Design review of a nanobody against ribosomal protein uS17

The surface covered by this nanobody was mostly β-strand, with adjoining loop residues and a short helical stretch near the target's C-terminus. The target was uS17, a protein of the bacterial small ribosomal subunit.

Target sequence: MAEEASNSTRNKRKDLTGVVTSRSGDKSVKVTFFYKIAHPAYRKEVKRKTVVHVHDEKNECGVGDKVEIMETRPLSKLKRWRIVRILEKAPTVGV

Starting nanobody (VHH): QVKLQQSGGGLVQPGGSLRLSCAASESSLDIFLMGWYRQAPGNQRELVATITDDGDTNYADSVKGRFTISRDNAKNTVYLQMNNLEPGDTAVYYCNLVVYDEYEGFVHYWGQGTQVTVSS

This is the structural model for those sequences.
């Protein structure tokens, strides 16, 4: 089911998708996402990744989970993101 | 498609050691995260250990200090060294790879499973 953003067209949508790569403490996880940057001088795309510190209020995220995160007010020195939803749980029973 | 080839496992007495391995047969995709999970009969599958392409590791509390995950980037192979095995470690062990795909994003691939049995 495709996500619709019709009611969120206020030019302030900072939703990102990534994978939880570690738990860094109580209610804290690291999430990694990839993006591409074009290098005009070399005429090829260069893949980049960014790790962000994300607040997991419910302690429900596990390593490997595909998650949606959004930018939020600073919750600590490093945490400026929070979990919006878990899009896909890492390994479950059944294929 | 990425295909995984698990090896290792078997029967061992308590206190013994085993080494599991899992190799991707094709490495044209970016394999970002590799890991090991296990499932005992009647239980949910649980995380054992993971390792990123940068070498960051994560371990379940129940195996920390006894198990070591490593990867050989040249062979796209992940290993799990299991020491001081206990009967509670008896389970089917599955390897997992998380591959970044530019169209699908993060995609999980699973091995077929390898039985580890620690008999008292």
């Amino acid at each position: 089911m495709a996500e619709e953003a019709s009611n969120s067209t206020r030019n302030k949508r900072k939703d990102l998708t990534g994978v939880v790569t570690s738990r860094s403490g109580d209610k804290s996880v690291k999430v990694t996402f990839f993006y591409k940057i074009a290098h005009p001088a070399y005429r090829k795309e260069v893949k980049r990744k960014t790790v962000v510190h994300v607040h997991d209020e419910k302690n429900e995220c596990g390593v490997g989970d595909k998650v949606e995160i959004m930018e939020t007010r600073p919750l600590s020195k490093l945490k400026r993101w929070r979990i919006v939803r878990i899009l896909e749980k890492a390994p479950t029973v059944g294929v | 498609q990425v295909k995984l080839q698990q090896s290792g496992g078997g029967l061992v007495q308590p206190g013994g050691s085993l080494r599991l391995s899992c190799a991707a047969s094709e490495s044209s995709l970016d394999i970002f995260l590799m890991g090991w999970y296990r499932q005992a009969p009647g239980n949910q599958r649980e995380l054992v250990a993971t390792i990123t392409d940068d070498g960051d590791t994560n371990y379940a509390d129940s195996v920390k200090g006894r198990f070591t995950i490593s990867r050989d980037n040249a062979k796209n192979t992940v290993y799990l060294q299991m020491n001081n095995l206990e009967p509670g470690d008896t389970a089917v062990y599955y390897c997992n790879l998380v591959v970044y795909d530019e169209y699908e994003g993060f995609v999980h691939y699973w091995g077929q499973g390898t039985q580890v049995t620690v008999s008292s």

All structures and outcomes described here were computed predictions, with no laboratory measurement of affinity behind them. In each round a script made one or two changes to the baseline, meaning the best design up to that point. Residues are numbered sequentially along each chain rather than by an antibody convention.

Round 1. The first change was F106→E in CDR3. The starting design could not be placed reliably on the target, so F106 had no assignable contacts. The variant ranked far better and became the baseline. E106 lay against target V19. A more polar side chain may have suited this lysine-bearing surface, but E106 formed no salt bridge, and its contact did not explain so large a gain.

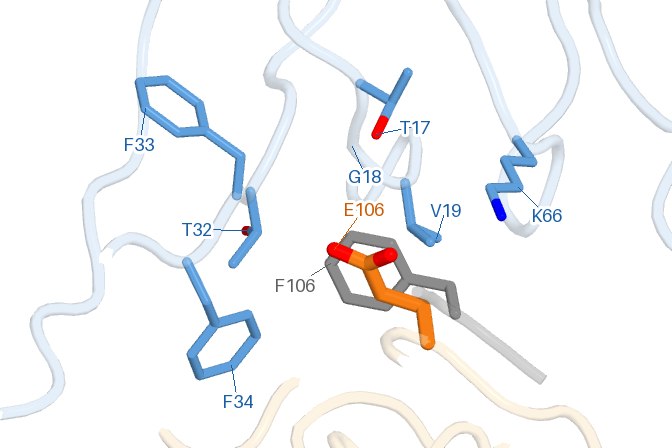
F106→E near target V19, F34 and K66, with the old side chain in gray, the new one in orange and target residues in blue. Only one of the repeated predictions is pictured each time, with dashes for its possible hydrogen bonds; some don't hold up in repeat predictions, and the text doesn't count them.

Round 2. D56→S replaced a CDR2 aspartate that hydrogen-bonded to target S22 and formed a salt bridge with target K30. The change was predicted to be strongly deleterious, and no dependable binding pose remained. Serine can still form hydrogen bonds, but it is shorter and uncharged, so losing the pairing with K30 was the likely cost.

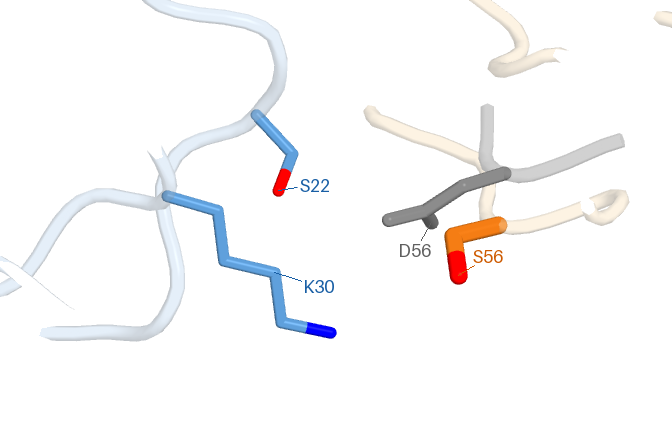
D56→S beside target S22 and K30.

Round 3. In CDR1, L33→T altered a leucine that rested on target T21 and V63. The modelled interface deteriorated sharply, leaving the nanobody's placement uncertain. Threonine is shorter, more polar and branched at the β-carbon, and it probably could not fill the space as leucine had.

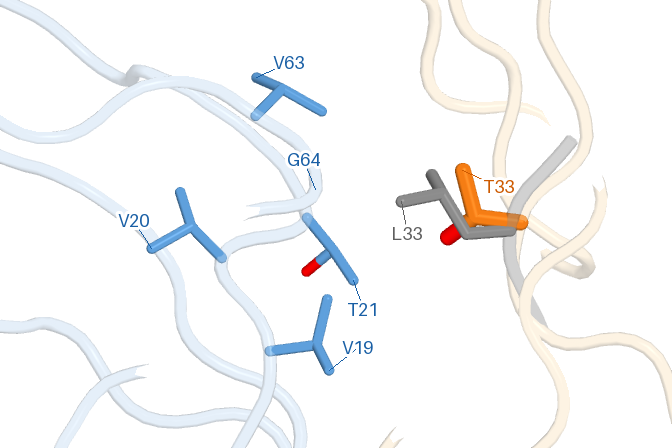
L33→T near target T21 and V63, with the variant superimposed on the earlier design's pose.

Round 4. Two CDR2 changes came together, T50→P and D56→E. T50 had touched target V63, while D56 had engaged target S22 and K30. The pair ranked far worse and gave no trustworthy complex. Proline may have disturbed the local backbone, or the longer glutamate may have misplaced the charge, but the two effects could not be separated.

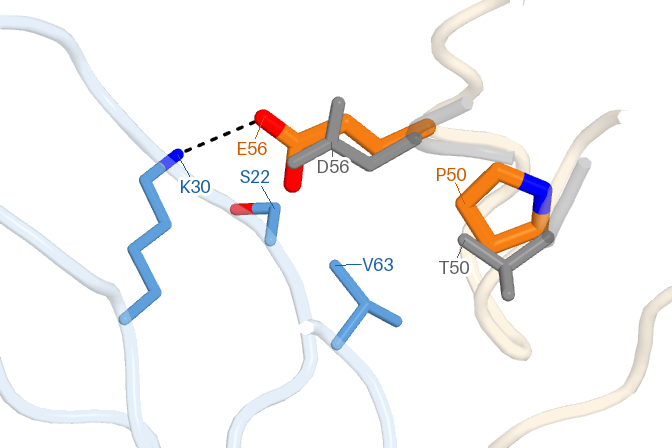
T50→P and D56→E with target S22, K30 and V63.

Round 5. V98→F enlarged a CDR3 residue that only grazed target V19. This was predicted to impair binding severely, and the nanobody had no well-defined position. The light contact apparently did not mean there was spare room, and a phenyl ring may have crowded the target or the binder's own loops.

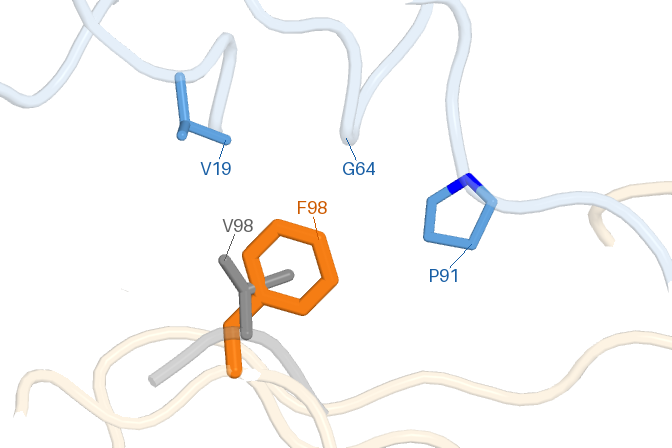
V98→F near target V19, G64 and P91.

Round 6. H108→V replaced a CDR3 histidine that hydrogen-bonded to the backbone of target G64 and lay against target G64, A90 and V93. The design ranked far worse, with no reliable pose. Valine's short side chain cannot form a hydrogen bond, so it plausibly lost both the reach and the polar link.

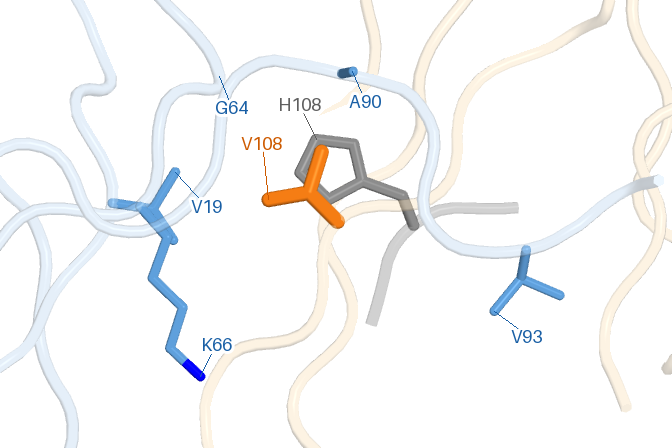
H108→V among target G64, A90 and V93.

Round 7. T50→V exchanged a hydroxyl for a methyl group on a CDR2 residue touching target V63. The predicted effect was strongly deleterious, and the complex became poorly defined. The contact with V63 did not explain this, since valine has nearly the same shape as threonine. The hydroxyl may have supported the binder's own structure.

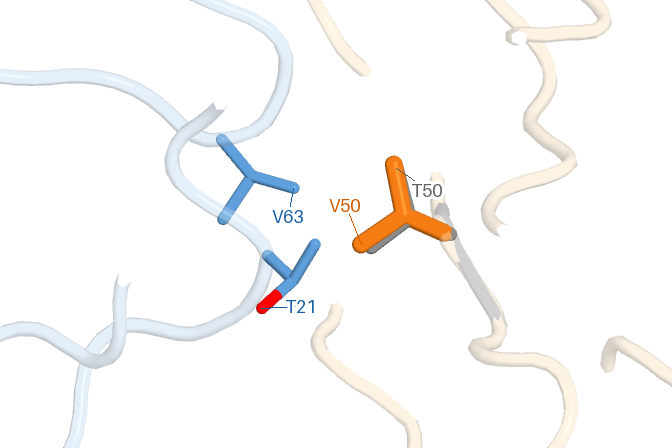
T50→V near target T21 and V63, with the variant overlaid on the earlier design's pose.

Round 8. D53→Y put an aromatic ring in place of the CDR2 aspartate that formed a salt bridge with target K49. The modelled interface deteriorated greatly, and no new contacts could be assigned. Loss of the charge pair was a likely cause, possibly compounded by tyrosine's bulk.

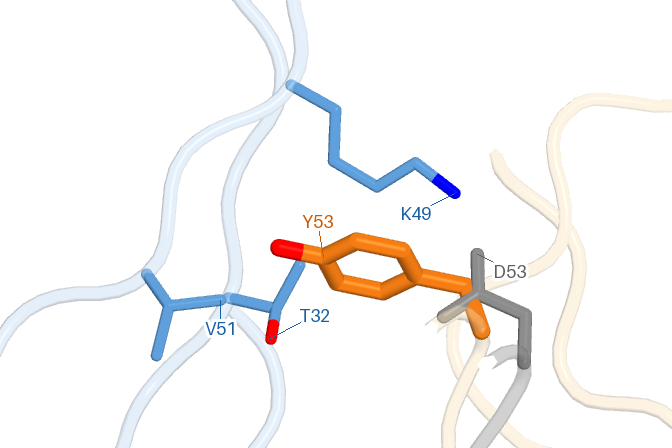
D53→Y beside target T32, K49 and V51.

Round 9. F32→Q changed the CDR1 phenylalanine that sat across target V19, T21, T32 and F34. Predicted binding was heavily impaired, with no settled orientation on the target. Those target residues offer methyl groups and an aromatic ring, a patch that flexible, polar glutamine probably covered poorly.

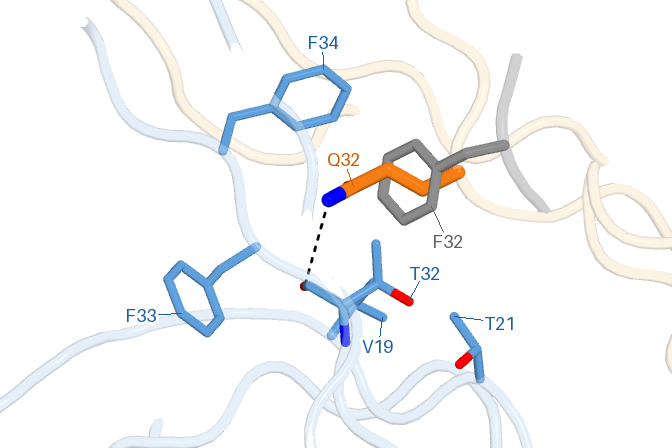
F32→Q with target V19, T21, T32 and F34.

Round 10. H108→Y returned to the histidine that bonded to the target's G64 backbone and also touched target A90 and V93. The modelled interface improved, and the change was carried forward. Y108 kept the hydrogen bond to G64 and now lay against target K66 and V93. A longer ring with a polar tip seemed to fit this surface better while preserving the backbone link.

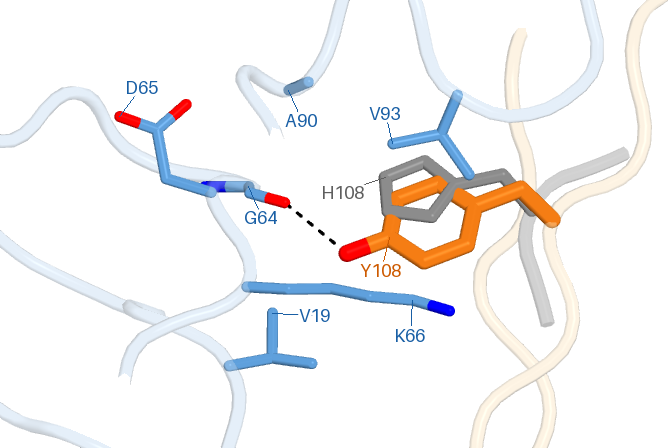
H108→Y near target G64, K66, A90 and V93.

Round 11. Y108→T shortened that tyrosine, which had linked the binder to target G64, K66 and V93. The result ranked far worse. T108 made no lasting contact with the target. In the binder's framework, Y37 also lost target P91, while W110 lost its hydrogen bond to the target's V93 backbone and its contact with target V95. Together with round 6, this suggested that position 108 needed a polar ring with enough reach, which may also have steadied the target's C-terminal segment against the framework.

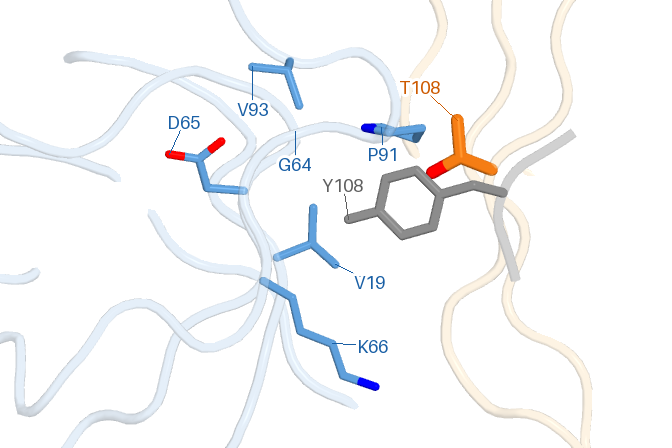
Y108→T with target G64, K66, P91 and V93.

Round 12. In CDR2, N58→Y replaced an asparagine that touched target V63. The change was predicted to be neutral, so the baseline kept N58. Y58 retained V63 and reached target R23, but binder R45 lost its contact with target V95. The gain and the loss may have offset each other.

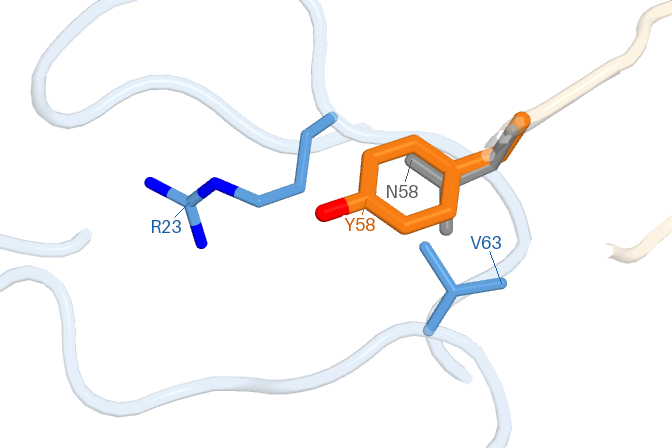
N58→Y beside target R23 and V63.

Round 13. T52→Y enlarged the CDR2 threonine that rested on target T21. This variant ranked far below the baseline and could not be placed with confidence. The neighbouring binder residues F32 and L33 also met T21, so there was probably little room for another large side chain.

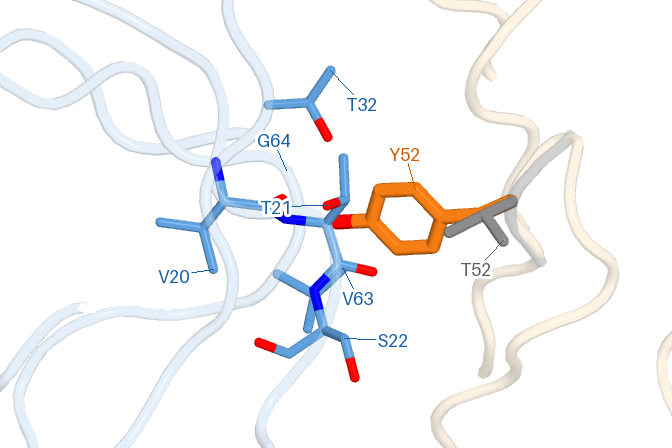
T52→Y near target T21, S22 and T32, with the variant superimposed on the earlier design's pose.

Round 14. N58→R placed a positive charge at the CDR2 position next to target V63. It was predicted to impair binding severely, and no convincing pose emerged. Size alone was an unlikely cause, because tyrosine had been tolerated. Repulsion from the nearby target R23 fitted both results better.

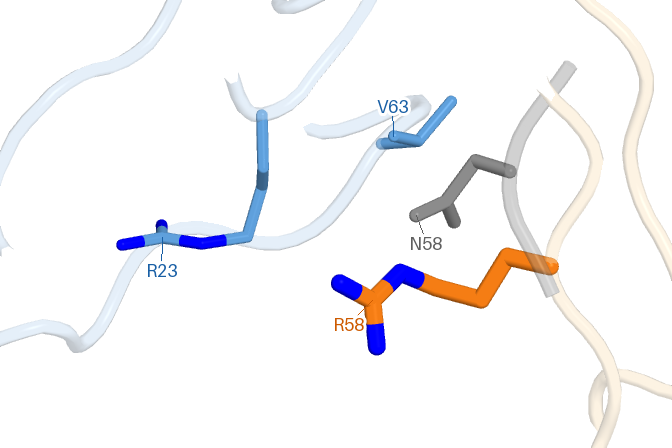
N58→R with target R23 and V63.

Round 15. L33→I swapped the CDR1 leucine on target T21 and V63 for its isomer. The modelled interface deteriorated steeply, to the point that its geometry was uncertain. Isoleucine matches leucine in size and hydrophobic character but branches closer to the backbone, as threonine does. The position therefore appeared sensitive to shape.

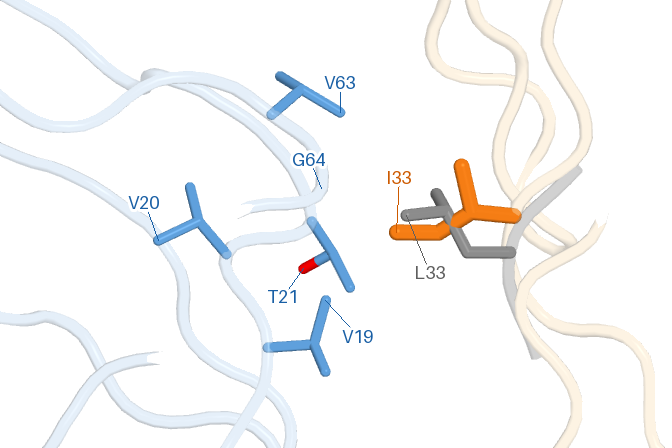
L33→I near target T21 and V63, with the variant overlaid on the earlier design's pose.

Round 16. L33→Q substituted a polar amide for the same leucine, still in contact with target T21 and V63. The outcome was predicted to be strongly deleterious. The nanobody adopted a different pose, in which Q33 touched target F34 and hydrogen-bonded to target K49. Glutamine has no β-branch, so the original arrangement seemed to need leucine's nonpolar character as well as its shape.

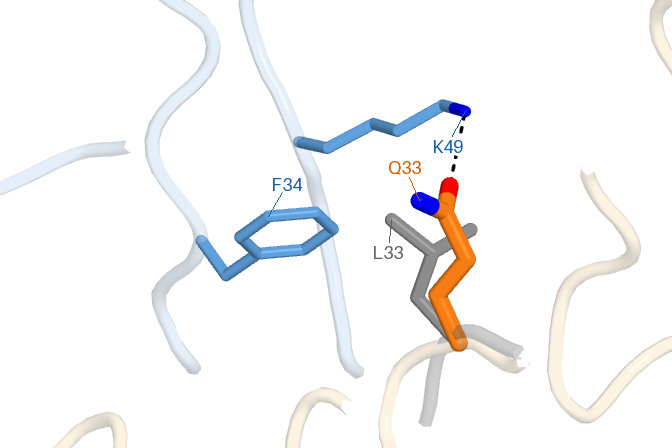
L33→Q with target F34 and K49, the earlier binder being superimposed on the variant's pose.

Round 17. T57→I in CDR2 was combined with E106→Y in CDR3. T57 had made no persistent target contact, and E106 had touched target V19. Together the changes were predicted to be beneficial, and both entered the baseline. I57 still had no stable contact, whereas Y106 hydrogen-bonded to the backbones of target T17 and F34 and lay across target T17, G18, V19 and F34. Binder Y108 lost its contact with target K66. The new contacts made Y106 the more plausible contributor, although neither change was tested alone. Its hydroxyl might distinguish it from the original phenylalanine, but that residue had sat in a different background.

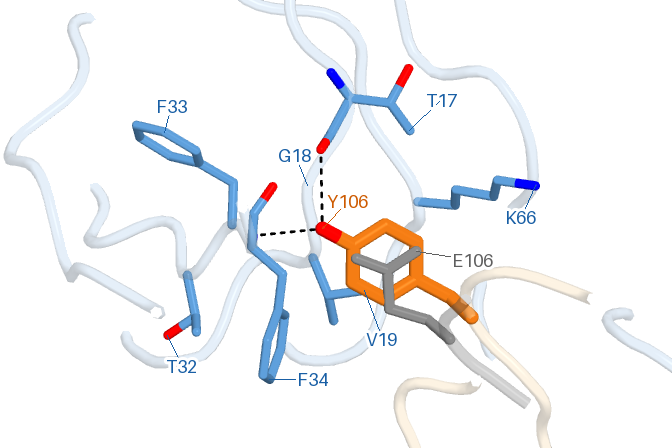
E106→Y among target T17, G18, V19 and F34.

Round 18. S28→D added a negative charge at a CDR1 position with no consistent target contact. The design ranked about level with the baseline, and S28 was retained. D28 did not engage the target either, suggesting that an extra acidic residue offered little without a partner in reach.

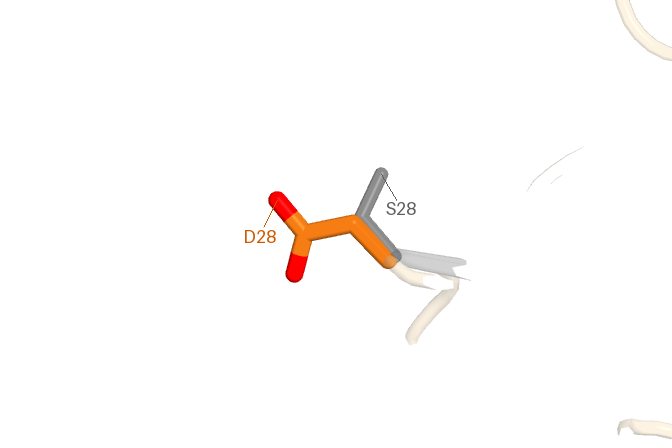
S28→D, with no target residue close enough to be drawn.

The best design overall came from round 17 and differed from the start by T57→I, F106→Y (by way of glutamate) and H108→Y. It ranked far better than the starting nanobody, although its interface was predicted with only moderate confidence.

Final sequence: QVKLQQSGGGLVQPGGSLRLSCAASESSLDIFLMGWYRQAPGNQRELVATITDDGDINYADSVKGRFTISRDNAKNTVYLQMNNLEPGDTAVYYCNLVVYDEYEGYVYYWGQGTQVTVSS

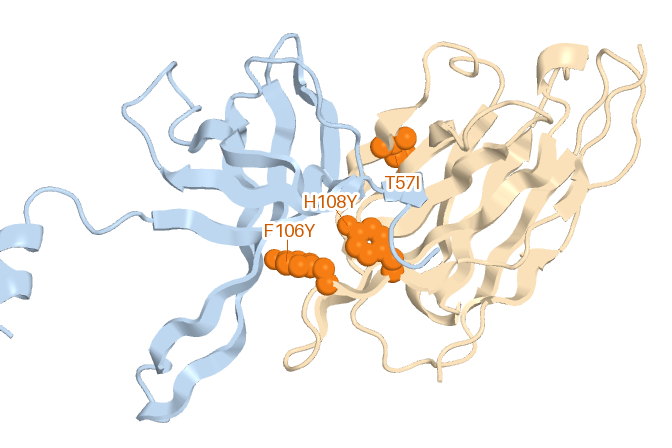
The whole final complex, with the target in pale blue, the binder in pale orange and the side chains that differ from the start as orange spheres.

For this target, the predictions favored a closely fitted, largely nonpolar centre over target V19, T21, T32, F34 and V63. The binder covered it best with an aromatic F32, leucine specifically at 33, and the compact T50, T52 and V98. Around that centre, acidic binder residues met target lysines: D53 with K49, D56 with K30, D30 with K47 and E102 with K36. Single changes supported the first two pairings, while the others went untested.

In CDR3, the predictions favored rings able to hydrogen-bond to the target backbone, namely Y108 at target G64 and, on less direct evidence, Y106 at target T17 and F34. Binder Y100 also covered target F34 and K47, and the framework residues Y37 and W110 met the target's C-terminal segment, though none of these was varied.

The changes to avoid, by the same predictions, were large rings at binder positions 52 and 98, short β-branched residues at 108, glutamine at 32 or 33, loss of the negative charge at 53 or 56, and a positive charge at 58. Even the conservative L33→I and T50→V were strongly disfavored, so chemical similarity was a poor guide at the centre of this interface.